# Minibinder variants against a CheW-like domain-containing protein

The target was a CheW-like domain-containing protein from the Terrabacteria group.

Target sequence: METKLAVFLVDGEEYGLDIANINTVEKDFNIEYLPDSPKNVKGKIYLRGDEIPVYSLRSKFGIPEKERDKDTRLLISSVKGMPIALEVDKVNGIMDIETTDVFDLPQVIKNNNTSYIKYIAKSGGNLILLLDSDMLLDNEEINLLEELVNI

Starting binder sequence: DKEVKRAIKKFKKRFLKGLAENDDVEEVARISFAAMRKLYDKRARKAKRQGKSLMAVIIAFLFLEYEVKDKLDAKAAQ

Co-folded model of the target and the binder:
Amino acid sequence: METKLAVFLVDGEEYGLDIANINTVEKDFNIEYLPDSPKNVKGKIYLRGDEIPVYSLRSKFGIPEKERDKDTRLLISSVKGMPIALEVDKVNGIMDIETTDVFDLPQVIKNNNTSYIKYIAKSGGNLILLLDSDMLLDNEEINLLEELVNI
Amino acid sequence: DKEVKRAIKKFKKRFLKGLAENDDVEEVARISFAAMRKLYDKRARKAKRQGKSLMAVIIAFLFLEYEVKDKLDAKAAQ
């Protein structure tokens, strides 16, 4: 059995999301920065008539922000039914991965702080952290984002 | 990050010595995973208090746990 992953980089480490959870990848975008945004939220974009909040995975992971460059992408995704733009450092592409190369989180690191990391994929000597899009934002974050883009 | 790397290096040295000196692989595993959990919890708490990357700690211990498990499995198969 095979799963298709969008594979992307944050601070030099590989992460994956099930491609079924990604609507599109945007390269040319303009963020309306919001000074009073919730934690991890940079602002919003206007995309094809929709307001979509921009969520920084660098901020989520506790990594210093960096300036946007030519590789920066937004993964237009959905978290618990809410459209969201995930800002990532680079998109490496789409990967087919066999279920035999997918493993549960090992016991030592599995805790409340790793709830959004669903599995580990091993491919070609690399480890790819598979994210759970529905666990990526907590309920407080979702409530705040709904208020942010309700206009 | 240098503190986490140094702590992991010290852990690996003790683990490899214990694995070489003790043929009871299940006991070595029990002791090693207990020590690893304690070390991980300490480093994760410190990273959170200092506003540093918890993800960097998670990744470092992910690699450590897989390496330790592989070595335990290899010895058990002998």

Every structure and every effect on binding described here was predicted by computation, and none was measured.

## 1. R37Q and E65R

The first candidate, carrying R37Q and E65R, ranked worse than the starting design. Binder R37 in helix 2 and E65 in helix 3 had both hydrogen-bonded to the backbone of target Q107 and V108. The mutant could not be placed reliably on the target. Disruption of this shared site may have been responsible, but the two mutations' effects could not be separated.

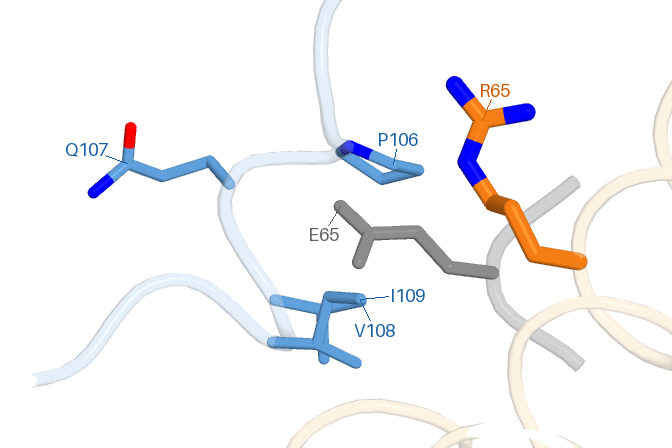
Binder E65R beside target P106, Q107, V108 and I109, with the old side chain gray, the new one orange and the target residues blue. The close-ups each come from a single predicted structure, whose polar contacts are dashed; only those that persist from model to model count as bonds in the text.

## 2. A44M

With A44M, predicted binding was improved. The alanine in binder helix 2 had made no lasting contact with the target, whereas methionine lay against target N113, probably because of its longer reach. Binder E65 also gained a hydrogen bond to the backbone of target I109. This candidate became the running best.

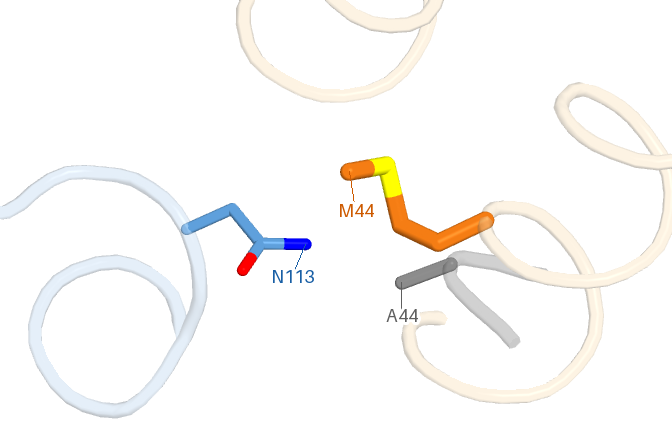
Binder A44M with target N113.

## 3. L62F and E65R

The combination of L62F and E65R was strongly disfavored by the calculation. Binder L62 in helix 3 had nestled among target P106, I109, I120 and L127, while E65 bonded to the nearby target backbone. No dependable binding arrangement emerged for the mutant. Either larger side chain might have crowded the site, and although E65R had also appeared in candidate 1, it was never tested alone.

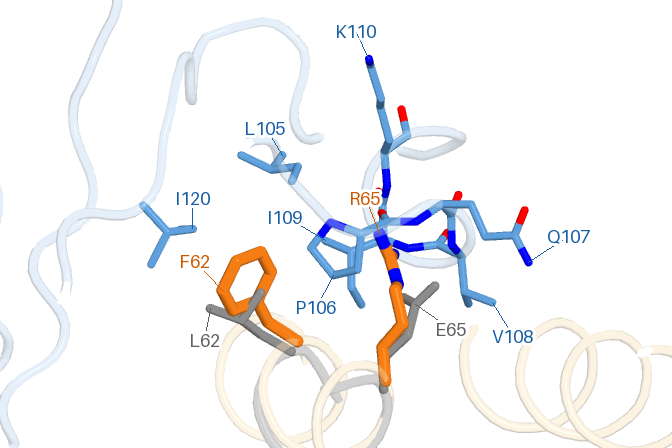
Binder L62F and E65R overlaid on the earlier design's pose, near target L105 through K110 and I120.

## 4. A56R

A56R was predicted to stabilize the complex. Where alanine in binder helix 3 had lacked a steady partner, arginine formed a salt bridge with target D11, a charge pairing that likely explained the gain. Binder S53 also came against target G62, although binder M55 lost a backbone hydrogen bond with target F61. A56R joined A44M in the running best.

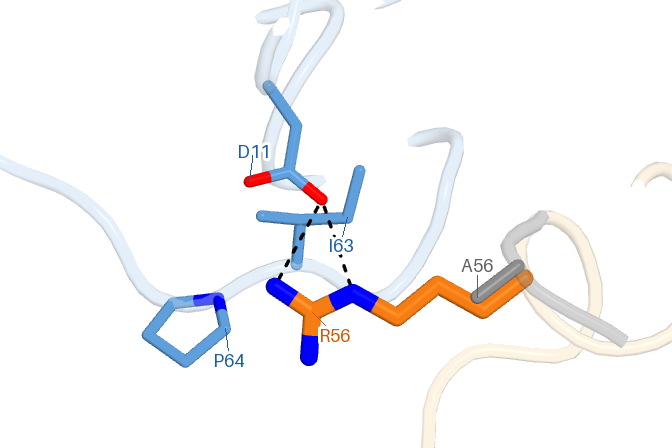
Binder A56R with target D11, I63 and P64.

## 5. L62V

The L62V candidate was inferior to the running best by the score. Valine touched the same target residues as leucine, namely P106, I109, I120 and L127, but binder E65 lost its hydrogen bond to the backbone of target I109. Being a carbon shorter, valine may have filled this hydrophobic patch less snugly.

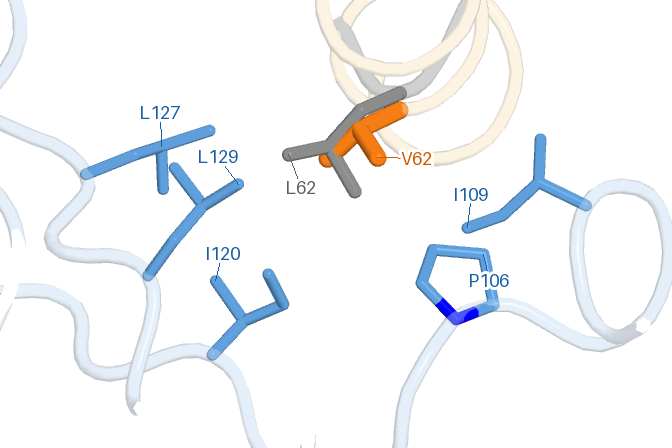
Binder L62V among target P106, I109, I120, L127 and L129.

## 6. M55Q

M55Q reduced predicted binding. The methionine, early in binder helix 3, had rested against target Y15, F61, Y116 and I117. Glutamine still touched target F61 and made hydrogen bonds to both tyrosines, while binder I59 gained contact with target L129. The new polar bonds apparently did not repay the loss of nonpolar packing in this largely aromatic pocket.

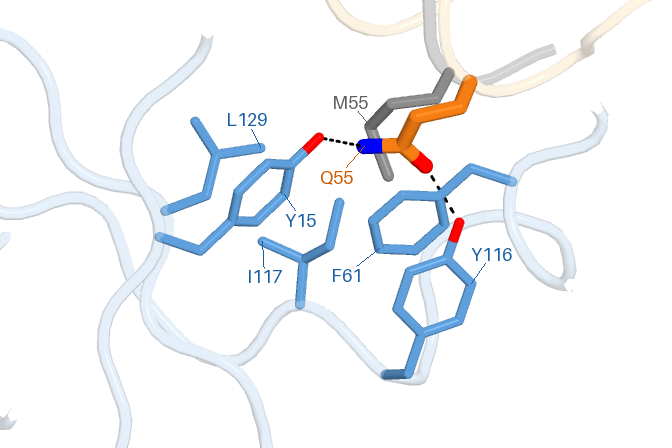
Binder M55Q with target Y15, F61, Y116, I117 and L129.

## 7. I58D

I58D was predicted to destabilize the complex. Aspartate in binder helix 3 kept isoleucine's contact with target T114 and added a hydrogen bond to N113. Other contacts shifted: despite some new packing, binder M44 left target N113, binder M55 left target Y15, and binder Y40 lost its bond to the backbone of target I109. Partly burying a charge may have unsettled these neighbors.

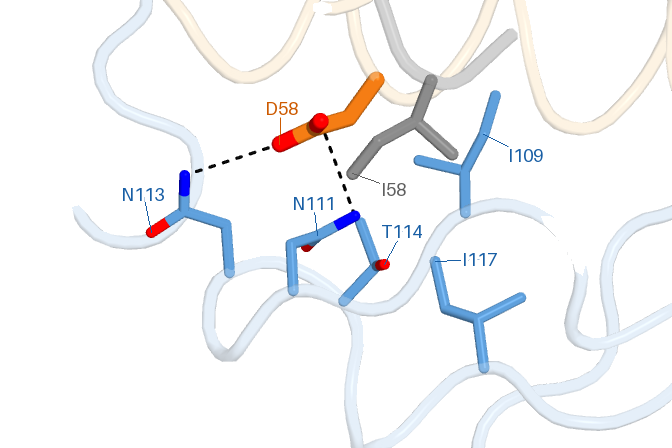
Binder I58D near target I109, N111, N113, T114 and I117.

## 8. Y40D

The Y40D candidate ranked far worse than the running best. The tyrosine in binder helix 2 had covered target V108 and I109 and hydrogen-bonded to N111 and the I109 backbone. With aspartate, the binder's placement was too uncertain to assign contacts. A short, charged side chain was presumably a poor substitute for a ring lying over hydrophobic residues.

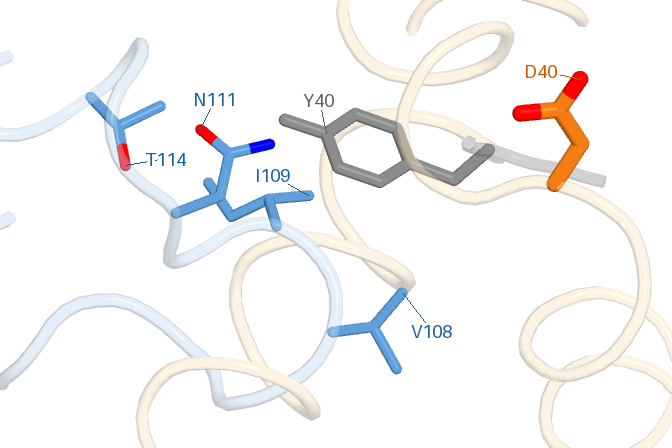
Binder Y40D superimposed on the earlier design's pose, with target V108, I109, N111 and T114.

## 9. M55I

The calculation disfavored M55I. Of methionine's target partners, Y15, F61, Y116 and I117, isoleucine retained only F61, and it picked up I63. Binder L54 meanwhile settled against target N113. Hydrophobicity alone thus seemed insufficient at position 55, where a flexible, unbranched chain probably reached parts of the pocket that a branched one could not.

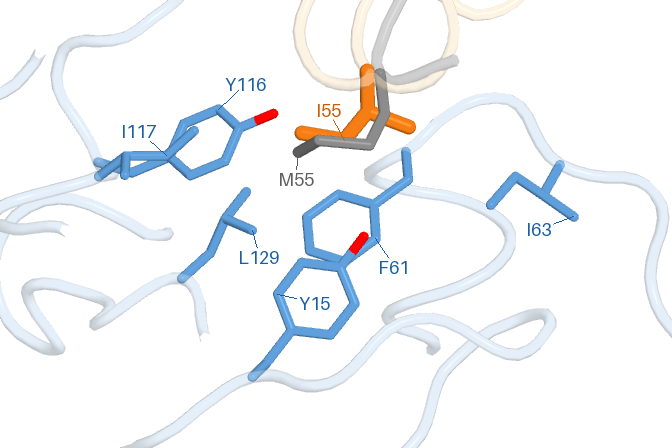
Binder M55I with target Y15, F61, I63, Y116, I117 and L129.

## 10. L54M

Predicted binding was essentially unchanged by L54M. Leucine at the start of binder helix 3 had only grazed target F61 and N113, and methionine made fuller contact with N113. Binder S53 gained a backbone hydrogen bond with target G62, while binder Y40 lost its bond to target N111. These changes may have offset each other, and the mutation was not carried forward.

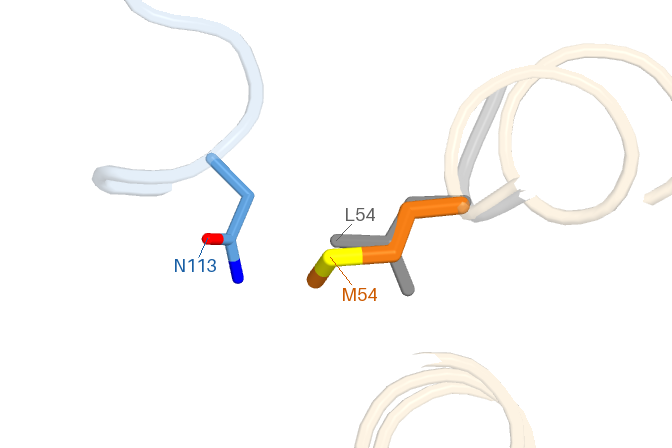
Binder L54M beside target N113.

## 11. R56N and Y66W

Together, R56N and Y66W greatly reduced predicted binding. Asparagine at binder position 56 gave up the salt bridge with target D11 and found no stable replacement. Further along helix 3, tryptophan preserved tyrosine's contacts with target I120, K122 and L127 but not with P106. Candidate 4 suggested that losing the arginine contributed, although the tryptophan's share remained unknown.

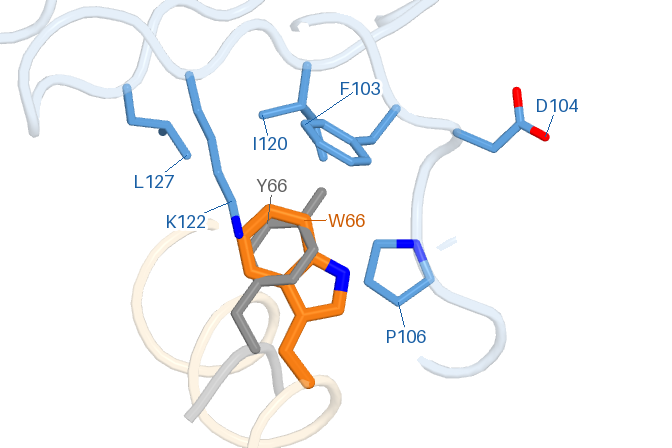
Binder Y66W with target F103, D104, P106, I120, K122 and L127.

## 12. R14K and F63K

The candidate with R14K and F63K was superior by the score. Phenylalanine in binder helix 3 had leaned on target L127, whereas lysine formed a salt bridge with target E13. Binder I58 also reached target N113, and binder Y66 bonded to the backbone of target D104. Position 14 in helix 1 had no persistent target contact with either residue, so F63K was the likelier cause, though it was not isolated. Both mutations entered the running best.

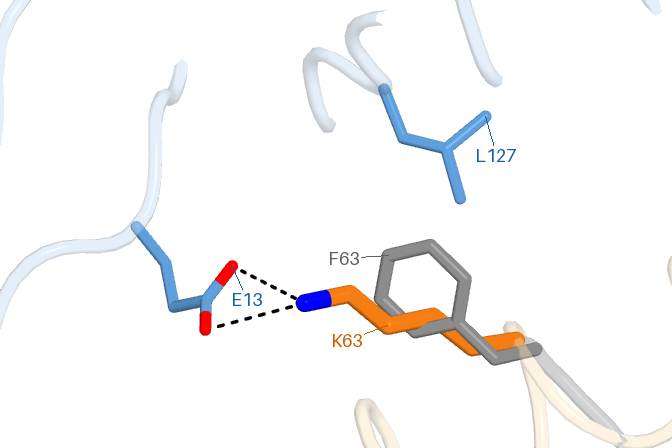
Binder F63K with target E13 and L127.

## 13. M55E

M55E was predicted to destabilize the complex severely. Glutamate touched target F61 and hydrogen-bonded to Y116 but lacked methionine's packing against Y15 and I117. Binder Y40 also drew away from target V108, as did binder M44 and I58 from target N113. The penalty was heavier than that of neutral glutamine, consistent with the cost of stripping water from a charge in an aromatic pocket.

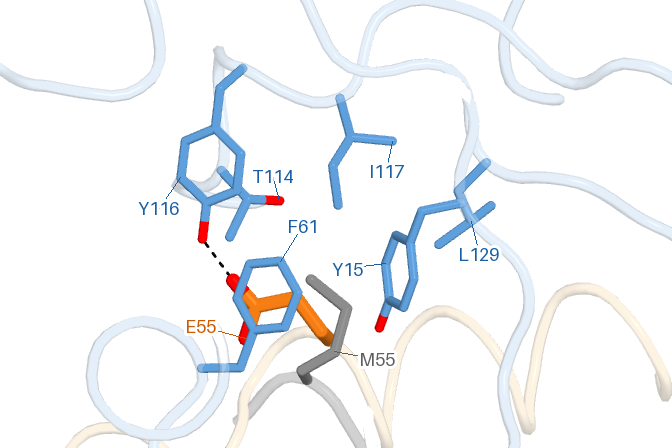
Binder M55E among target Y15, F61, T114, Y116, I117 and L129.

## 14. F61R

The binder mutation F61R was markedly inferior by the score. This helix 3 phenylalanine had merely brushed target I109. Arginine lay against target V108, which lost its contacts with binder M36 and Y40, and Y40 no longer bonded to the backbone of target I109. A new salt bridge between binder D70 and target K122 evidently did not compensate. The arginine may have displaced useful packing by helix 2.

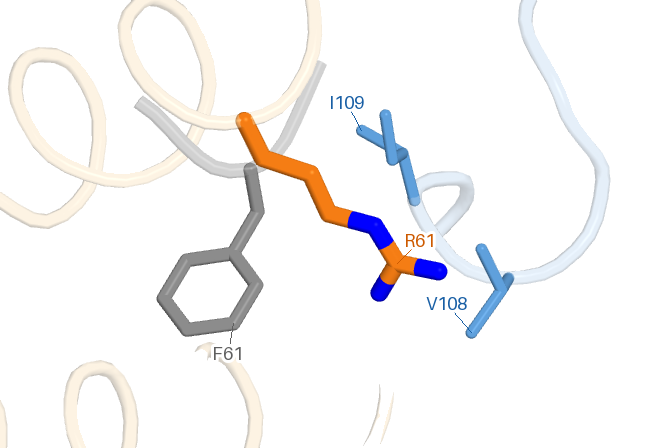
Binder F61R next to target V108 and I109.

## 15. I58H

I58H ranked worse than the running best. Isoleucine had touched target N113 and T114, while histidine touched I109 and T114 and hydrogen-bonded to the latter. Binder M36, F61 and E65 gained packing against target I109, but binder M36 and Y40 left target V108, and Y40 lost its bond to the target backbone. As with aspartate, a polar residue here seemed to gain a hydrogen bond at its neighbors' expense.

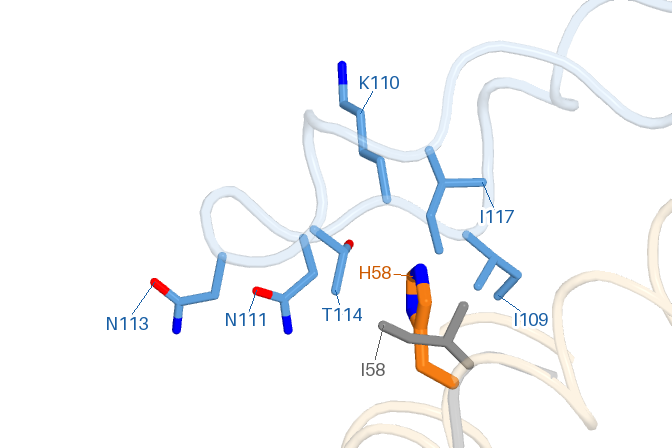
Binder I58H with target I109, K110, N111, N113, T114 and I117.

## 16. L62V

L62V, now made in a running best that included R14K and F63K, was again disfavored by the calculation. Leucine had contacted target P106, I120, L127 and L129. Valine kept P106 and I120 and added I109, but reached neither target leucine. Binder I58 parted from target N113, and binder E65 lost its bond to the backbone of target I109. Both backgrounds pointed to a preference for leucine's length.

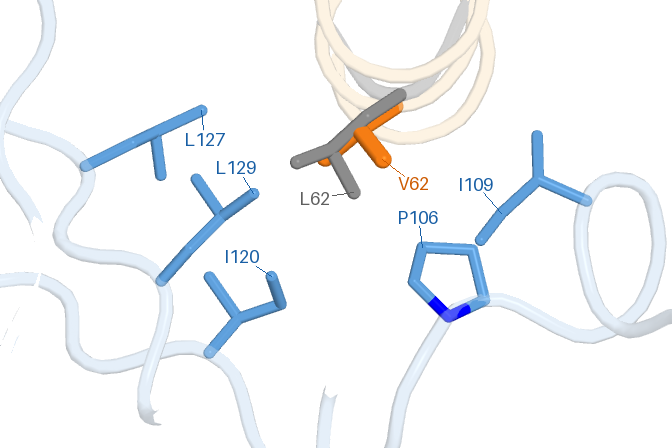
Binder L62V with target P106, I109, I120, L127 and L129.

## 17. R37N and Y40I

R37N with Y40I left predicted binding about the same. Binder N37 still lay against target V108, and binder I40 against V108 and I109, but both positions lost their hydrogen bonds to the target. Nearby packing rearranged, with binder M44 moving from target N113 to I109. Set beside Y40D, this suggested that nonpolar coverage mattered more at position 40 than hydrogen bonding, though the paired mutations could have masked each other. Neither was kept.

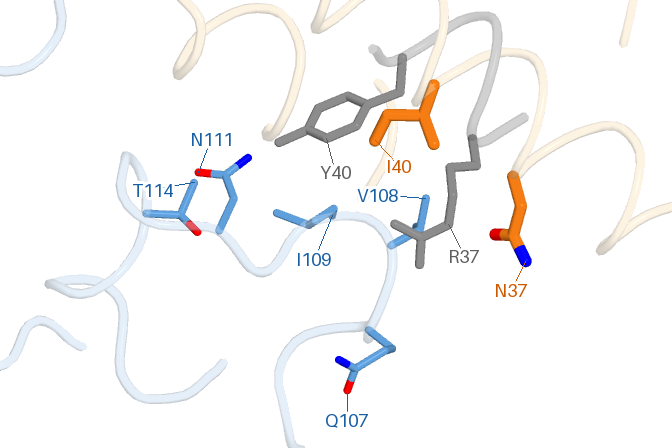
Binder R37N and Y40I near target Q107, V108, I109, N111 and T114.

## 18. E65V

E65V greatly improved predicted binding. Glutamate had touched target P106 and V108 and hydrogen-bonded to the backbone of Q107, V108 and I109. Valine surrendered those bonds and sat against target P106 and I109. Binder R37 gained a bond to the backbone of target K110, while binder I58 lost contact with target N113, and binder Y66 with target D104 and P106.

The contacts alone did not explain so large a gain. Possibly, burying glutamate's charge had cost more than its hydrogen bonds returned, and a compact nonpolar residue avoided that cost. The mutation was retained.

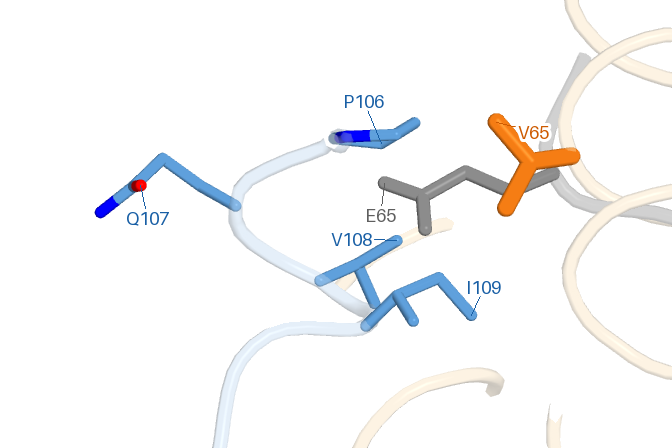
Binder E65V with target P106, Q107, V108 and I109.

## What the predictions favored

The overall best design carried R14K, A44M, A56R, F63K and E65V. It ranked far better than the start, and its interface was predicted with confidence.

Final binder sequence: DKEVKRAIKKFKKKFLKGLAENDDVEEVARISFAAMRKLYDKRMRKAKRQGKSLMRVIIAFLKLVYEVKDKLDAKAAQ

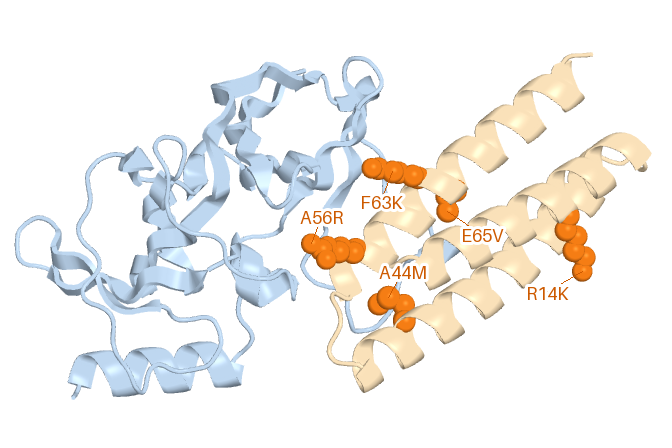
The whole final complex, with the target pale blue, the binder pale orange and the side chains that differ from the start as orange spheres.

The predictions favored a nonpolar center on binder helix 3, with side chains of the appropriate shape. Methionine at 55 suited the pocket of target Y15, F61, Y116 and I117, and isoleucine at 58 suited target T114. Leucine at 62 spanned target P106, I120, L127 and L129, while valine at 65 fitted against target P106 and I109. Binder Y66 extended this surface over target I120, K122 and L127, though it was never varied alone.

On helix 2, the calculation favored a sizable hydrophobic or aromatic residue at 40 over target I109, and methionine at 44 reaching target N113. Binder R37 bonded to the target backbone, but asparagine was tolerated there alongside Y40I. Positive charge was favored where an acidic partner lay within reach: arginine at 56 for target D11 and, probably, lysine at 63 for target E13.

The changes to avoid, by these predictions, were acidic residues at binder positions 40, 55 and 58, glutamine or isoleucine at 55, histidine at 58, valine at 62, and arginine at 61 and perhaps 65. At 55 and 58, every candidate that exchanged a nonpolar side chain for new hydrogen bonds ranked worse, so the modelled preference was for close hydrophobic packing at the center, with salt bridges beside it.